Target, a bacterial glutaredoxin: MLFMKGTPDMPRCGFSAQTVACLRDAGAEFGAMDILPDPRIRQTLSAHSGWPTIPQLFIDGQLVGGCDIVTELHESGQLRELVKAAA

Starting nanobody: QVQLQESGGGLEQAGDSLRLSCAASGLTSGIVRDGWFRQAPGKEREFVAYISARSGNTYYTNSVKGRFTISRDNAKNTVYLQMNSLKPEDTAVYYCARLVLVVTPRTFTRRIYWGQGTQVTVSS

Folding the sequences together gives this model.
Amino acid sequence: MLFMKGTPDMPRCGFSAQTVACLRDAGAEFGAMDILPDPRIRQTLSAHSGWPTIPQLFIDGQLVGGCDIVTELHESGQLRELVKAAA
Amino acid sequence: QVQLQESGGGLEQAGDSLRLSCAASGLTSGIVRDGWFRQAPGKEREFVAYISARSGNTYYTNSVKGRFTISRDNAKNTVYLQMNSLKPEDTAVYYCARLVLVVTPRTFTRRIYWGQGTQVTVSS
Repeated sequence: MLFMKGTPDMPRCGFSAQTVACLRDAGAEFGAMDILPDPRIRQTLSAHSGWPTIPQLFIDGQLVGGCDIVTELHESGQLRELVKAAA
Repeated sequence: QVQLQESGGGLEQAGDSLRLSCAASGLTSGIVRDGWFRQAPGKEREFVAYISARSGNTYYTNSVKGRFTISRDNAKNTVYLQMNSLKPEDTAVYYCARLVLVVTPRTFTRRIYWGQGTQVTVSS
């Protein structure tokens, strides 16, 4: 599950767009939620994660990280491994 | 395991500058982010800044952009927060934090290690 600004086909910020690009390039099937319509979603995510950046990627209910972590995982080939294991 | 020790807190006047240090020890592998959080009396702990150990890229909360600078000395395994143009609303306990993410063949682990905190007080 990816919490993001906008949708995968119409991202509303560059960090969200970059994260979607990494996930698609890694061959991930993922659900997404646009956090912009409800500010309480962002507040809840920040309280849960302790690291309040958007986007935030969750796999099996666990926070992986935002754009910079997902990008680093992708550049090392680890994102492909992680999404394959979850599938 | 990771151990973090903050230093450099104190009492300052509004408009002054202060530098915090965070010395890290222990073995670290995987993806690492070093950061600073703060907690004012009666408030929840809030994110201030972080830095990537690999790339050096930085990220700041809006209220400190242009005033605070996070940096890292890899040789000393130490993270700094340079706080300029201090305001009374910057008064808080400042915590150093290290996020470590390790990917395994079947899952991943994500841990946040915290320092003990250092008090920063800014008077008007």

The site combined a target loop carrying W51 and P52, a strand through L63 and V64, and a helical face with both acidic residues (D68, E72, E75) and hydrophobic ones (I69, L73, L82). Binder framework residues F37 and F47 lay against the loop, CDR1 and CDR2 faced the acidic helix, and CDR3 reached across the strand. Numbering is sequential along each chain and follows no antibody scheme. Every structure and binding outcome here was computed, and none was measured.

The first design combined R33E, S52R and T109R. Binder R33 had rested on target W51 and I69 and formed salt bridges with D68 and E72, while binder S52 grazed target E72 and T109 had no lasting contact. Predicted affinity was about the same, so the starting nanobody remained the current lead. The new E33 hydrogen-bonded to target W51 but sat near the like charge of D68, and the new R52 paired with target E72. Gains and losses may have cancelled.

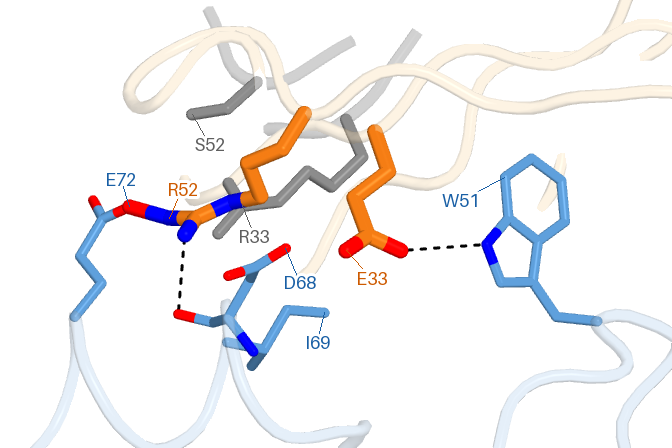
R33E and S52R, with old side chains in gray, new ones in orange, and target W51, D68, I69 and E72 in blue. Here and below, any dashes link polar atoms that lie close in one sampled model; a bond that most other predictions lack is treated as absent in the text.

Next came Y50E and R110H. The binder's tyrosine had leaned on target W51 and hydrogen-bonded to D68, and its arginine had lain against target L63. The calculation disfavored the pair and gave no reliable placement of the binder. A carboxylate beside target D68 could be repulsive, though the histidine may also have contributed.

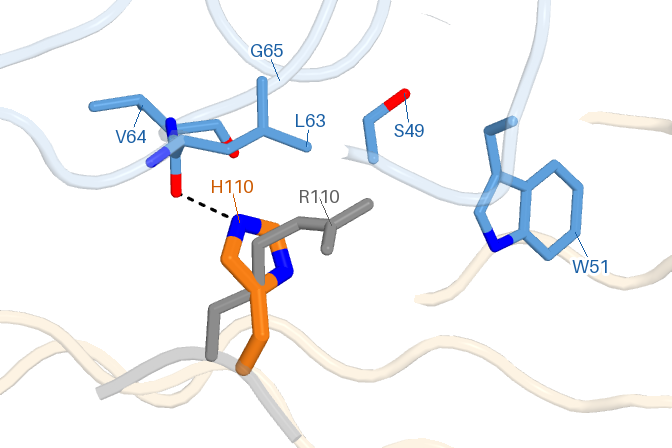
R110H beside target S49, W51, L63, V64 and G65.

Y50R changed the same tyrosine, together with V103P at a valine that touched target Q78 and L82. Predicted affinity was lower. With the binding mode uncertain, contacts could not explain why. Arginine seems a reasonable neighbor for target D68, but it may have crowded the positive charge of binder R33, or proline may have distorted CDR3.

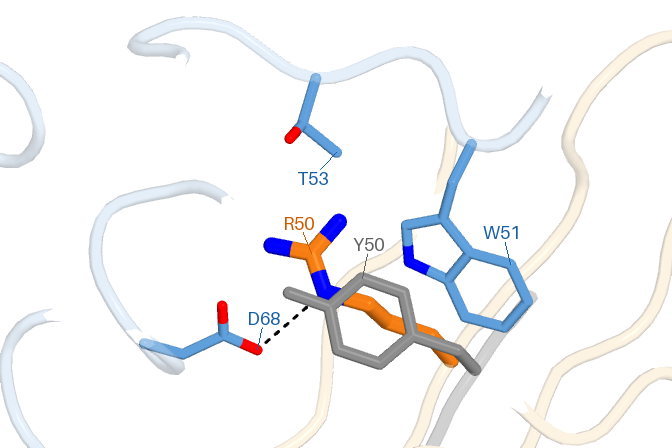
Y50R with target W51, T53 and D68.

I31K and F108T replaced two hydrophobic residues: I31 had sat on target I69, E72 and L73, and F108 had covered target Q62, L63, V64 and L82. The predicted effect was strongly negative, and no trustworthy complex emerged. Lysine probably brought charge to a partly greasy surface, while threonine could cover little of what the ring had.

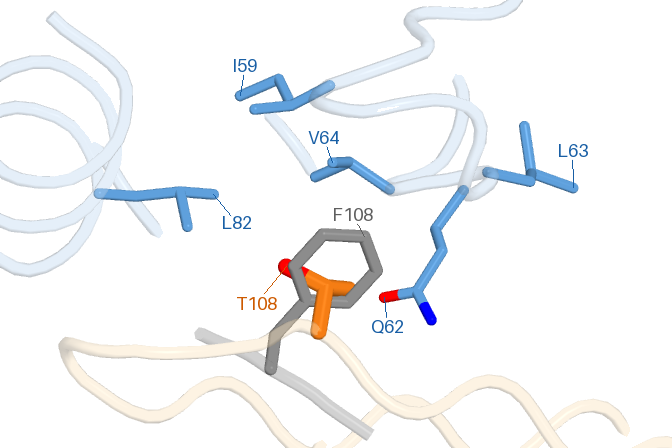
F108T among target I59, Q62, L63, V64 and L82.

In I31V, L99I and R110K, each residue kept its chemical class. The originals had touched the target's helix, W51 and L63, respectively. This set was computed to be highly unfavorable, leaving the binder's position unresolved. Shape may have mattered, since valine is shorter than isoleucine and isoleucine branches closer to the backbone than leucine.

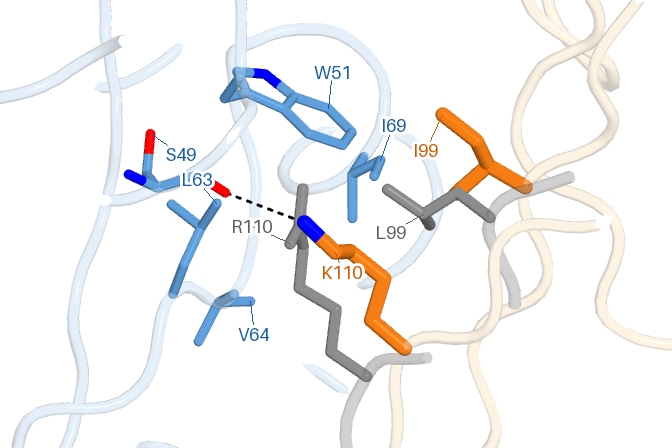
R110K and L99I near target S49, W51, L63, V64 and I69.

R33S and R110E exchanged the arginine that bridged to target D68 and E72 and the one that lay on target L63. Predicted affinity was much lower. There was no dependable structure to inspect, but serine offers little reach toward target W51, and a more negative binder plausibly suited this acidic site poorly.

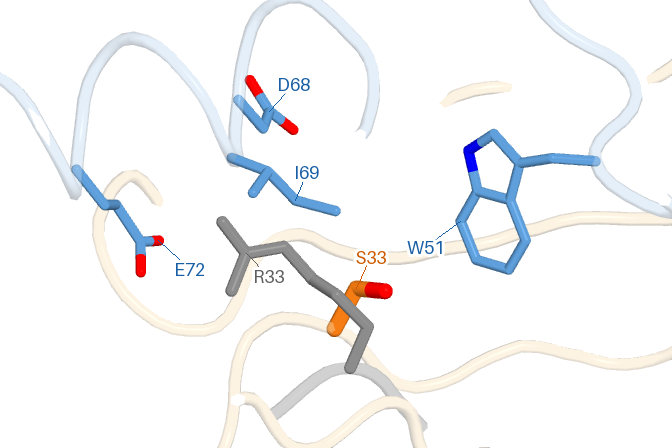
R33S facing target W51, D68, I69 and E72.

Another design changed the salt-bridging arginine through R33K, adding A53V and T107S. Binder A53 had no persistent contact, and T107 only brushed target Q62 and L82. The predicted effect was roughly neutral, and the mutations were not kept. Lysine preserved the bridges to target D68 and E72 and the packing on I69, so it apparently could stand in for arginine.

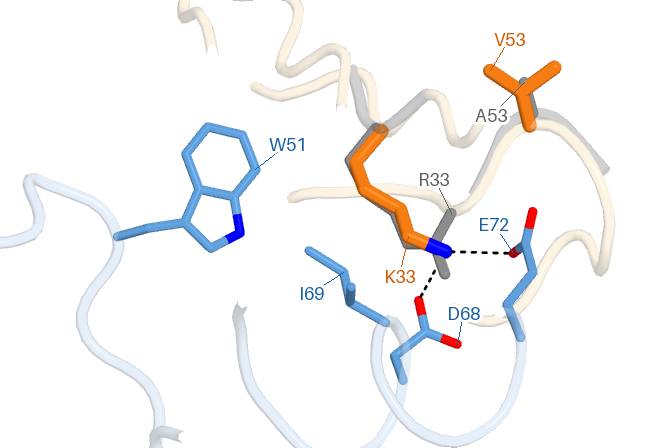
R33K and A53V with target W51, D68, I69 and E72.

Y50L and L101V altered the binder's tyrosine next to target W51 and D68 and its leucine on target V64. The calculation strongly disfavored them and could not settle on a bound arrangement. Leucine cannot supply tyrosine's hydrogen bond, and valine may have fallen short of the strand.

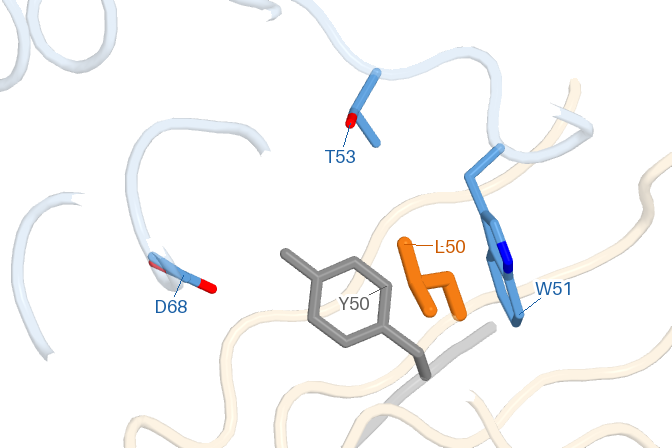
Y50L next to target W51, T53 and D68.

I31Y was then paired with S52K. The isoleucine had nestled against target I69, E72 and L73, whereas the serine hardly reached E72. Predicted affinity came out far lower, with no credible geometry for the complex. A tyrosine ring may have been too bulky against the helix, although the lysine's share is unknown.

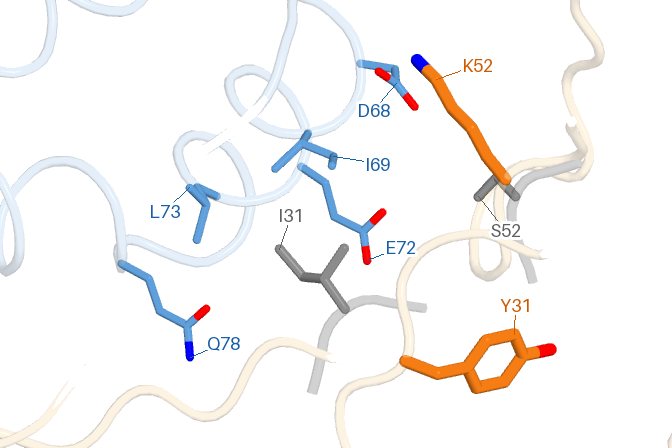
I31Y and S52K laid onto the earlier design's pose, with target D68, I69, E72, L73 and Q78.

L99D and R110L involved the binder's leucine on target W51 and its arginine on target L63. Their predicted effect was large and negative. The interface could not be modelled with confidence, but burying aspartate against a tryptophan would be expected to cost hydration with no opposite charge to repay it.

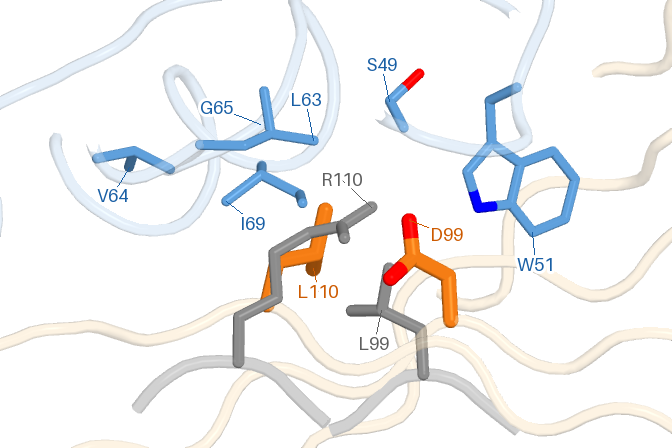
R110L and L99D around target S49, W51, L63, V64 and I69.

R33S returned alongside V103N and R110F, at positions that had met the target's acidic helix, Q78 and L82, and L63, respectively. The combination was computed to be very unfavorable and yielded no clear docking. Serine could not keep the salt bridges, and asparagine probably made a poor partner for target L82.

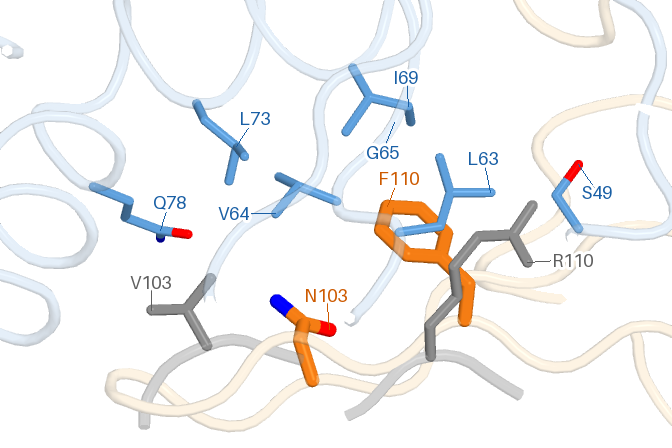
R110F and V103N with target S49, L63, V64, L73 and Q78.

Y59S, L101Y and P105V followed. Binder L101 had rested on target V64, while binder Y59 and P105 skimmed target F15 and A85, respectively. This design was heavily disfavored by the calculation, and its placement was ambiguous. Crowding by the larger ring at binder position 101 is one possible cause.

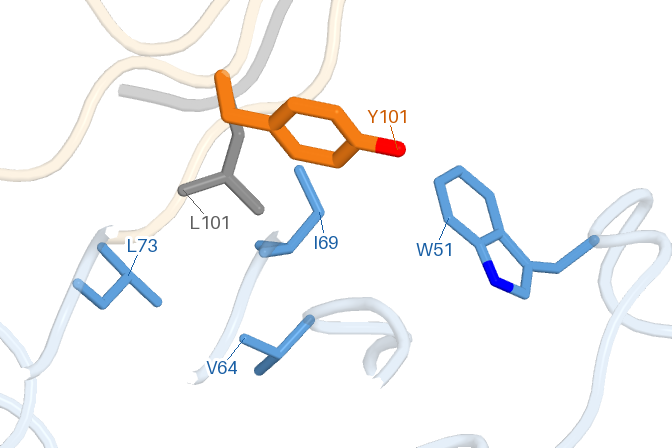
L101Y amid target W51, V64, I69 and L73.

I31M and P105S revisited the isoleucine on the target helix and the proline near target A85. Predicted affinity was essentially unchanged, and the starting sequence stayed the current lead. Methionine retained contact with target I69, E72 and L73, suggesting that a flexible hydrophobic chain could fill that space. The serine merely grazed target E81.

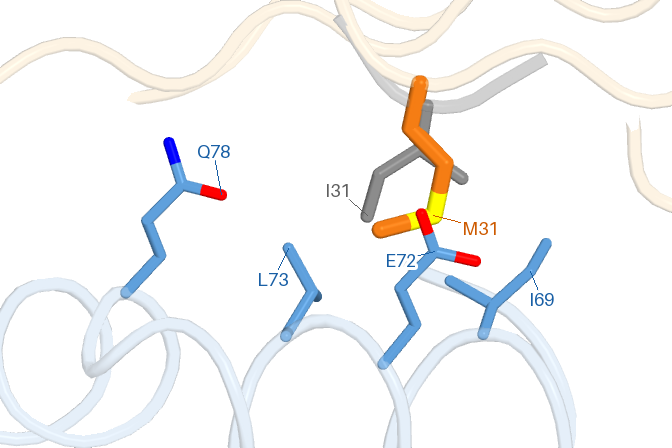
I31M against target I69, E72, L73 and Q78.

R33E and Y50R, each seen earlier with other partners, now came together. Both original residues had touched target W51 and made polar bonds to D68. Predicted affinity was higher, and this design became the current lead. Binder E33 hydrogen-bonded to target W51, though still close to the negative D68. Binder R50 lay on target W51 and hydrogen-bonded to T53 and the P52 backbone, and binder S52 gained a hydrogen bond to target D68. Neither mutation had brought a gain in its earlier setting, so they may have been complementary, with the glutamate making room electrostatically for the new arginine.

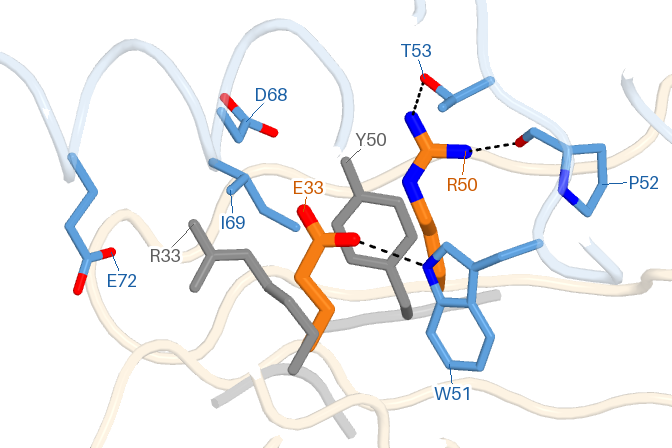
R33E and Y50R with target W51, P52, T53, D68, I69 and E72.

On that background came D34E, L99A and V103Y. Binder D34 had been at the fringe of target W51, L99 directly against it, and V103 on target L73, Q78 and L82. The set was computed to be unfavorable and was dropped. Alanine still reached target W51, presumably covering less of it, and tyrosine kept target L73 and Q78 but lost L82. Binder R50 and Y59 also lost hydrogen bonds, so the cost may have been spread across the interface.

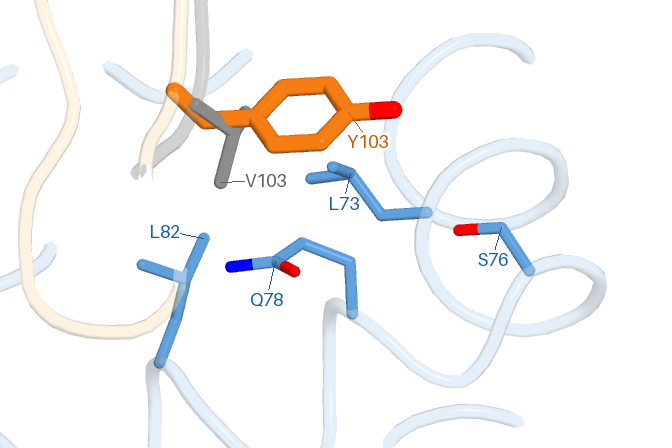
V103Y near target L73, S76, Q78 and L82.

S55Y and Y59T both fell in CDR2. In the current lead, S55 scarcely met target D68, whereas Y59 lay on target F15 and D68 and hydrogen-bonded to the latter. The calculation favored the pair, which was carried forward. The new Y55 stretched along target D68, T71, E72 and E75, hydrogen-bonding to E75 and the E72 backbone. Binder T59 made no consistent contact, and R50 traded its hydrogen bonds to the loop for a salt bridge with target D68. Broader coverage of the helix probably outweighed the loss of the old tyrosine.

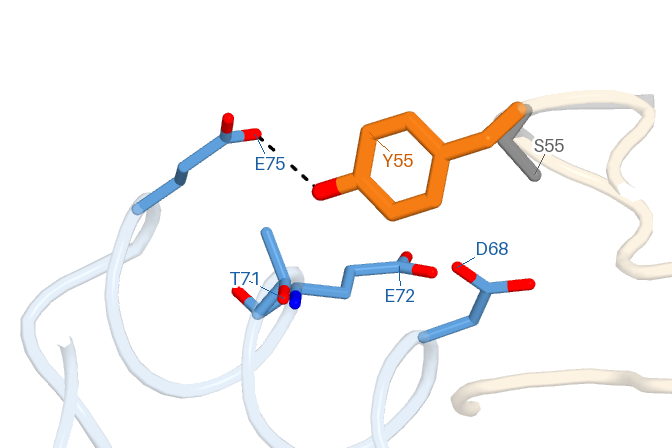
S55Y alongside target D68, T71, E72 and E75.

D34H, R106L and R110Y were made on this current lead. Binder D34 lightly touched target W51, R106 skirted target L82 and A85, and R110 rested on target L63 while hydrogen-bonding to the S49 backbone. Predicted affinity was far lower, and no convincing complex was obtained. Histidine might have disturbed the packing around target W51, but there were no contacts to confirm it.

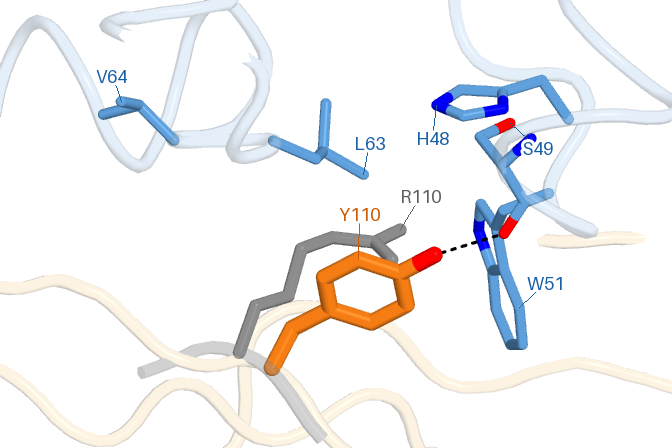
R110Y with target H48, S49, W51, L63 and V64.

R106L and R110Y were also combined with P105G, at a proline in marginal contact with target E81 and L82. The predicted effect was positive, making this the current lead. Binder L106 settled on target E81 and A85, and Y110 kept the hydrogen bond to target S49 while covering both L63 and V64. Binder V103 gave up target L73 and L82, and E33 left target I69. Since the previous design shared the leucine and tyrosine, either D34H had been costly or glycine gave CDR3 the freedom to seat them, and both could be true.

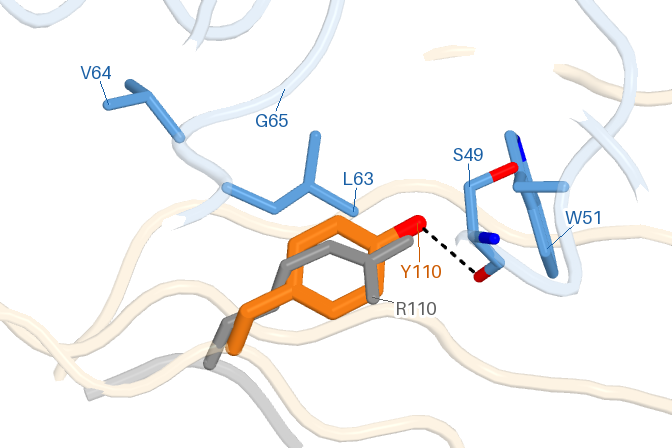
R110Y beside target S49, W51, L63, V64 and G65.

That design was the best overall, with a predicted affinity far higher than the starting nanobody's. It carried R33E, Y50R, S55Y, Y59T, P105G, R106L and R110Y, and its interface was modelled with confidence.

Final sequence: QVQLQESGGGLEQAGDSLRLSCAASGLTSGIVEDGWFRQAPGKEREFVARISARYGNTTYTNSVKGRFTISRDNAKNTVYLQMNSLKPEDTAVYYCARLVLVVTGLTFTYRIYWGQGTQVTVSS

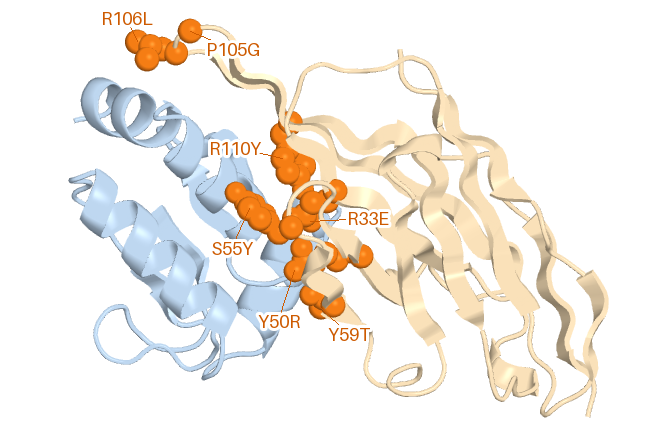
The whole final complex, with the target in pale blue, the binder in pale orange and side chains that differ from the start as orange spheres.

Against this target, the predictions favored surrounding W51 with largely hydrophobic binder residues (F37, A97, L99 and I112), joined by a hydrogen-bonding glutamate at 33 and an arginine at 50 that also reached target D68. Along the acidic helix, they favored a tyrosine at binder position 55 for packing and hydrogen bonding, supported by the binder's polar S52, R54 and N57. Binder position 31 suited isoleucine or methionine. Over the strand and neighboring helical surface, the preferred CDR3 offered leucines at 101 and 106 and aromatic rings at 108 and 110, with glycine at 105.

The calculation disfavored designs that shortened, rebranched or charged binder L99, resized L101, replaced F108 with a small polar residue, or swapped V103 for proline, asparagine or tyrosine. The same went for designs with lysine, valine or tyrosine at 31, serine at 33, glutamate or histidine at 34, and glutamate or leucine at 50. Because mutations always came in groups, these cautions apply to combinations. Charges in particular were best judged with their neighbors: arginine at binder position 50 was favored in designs that also had glutamate at 33.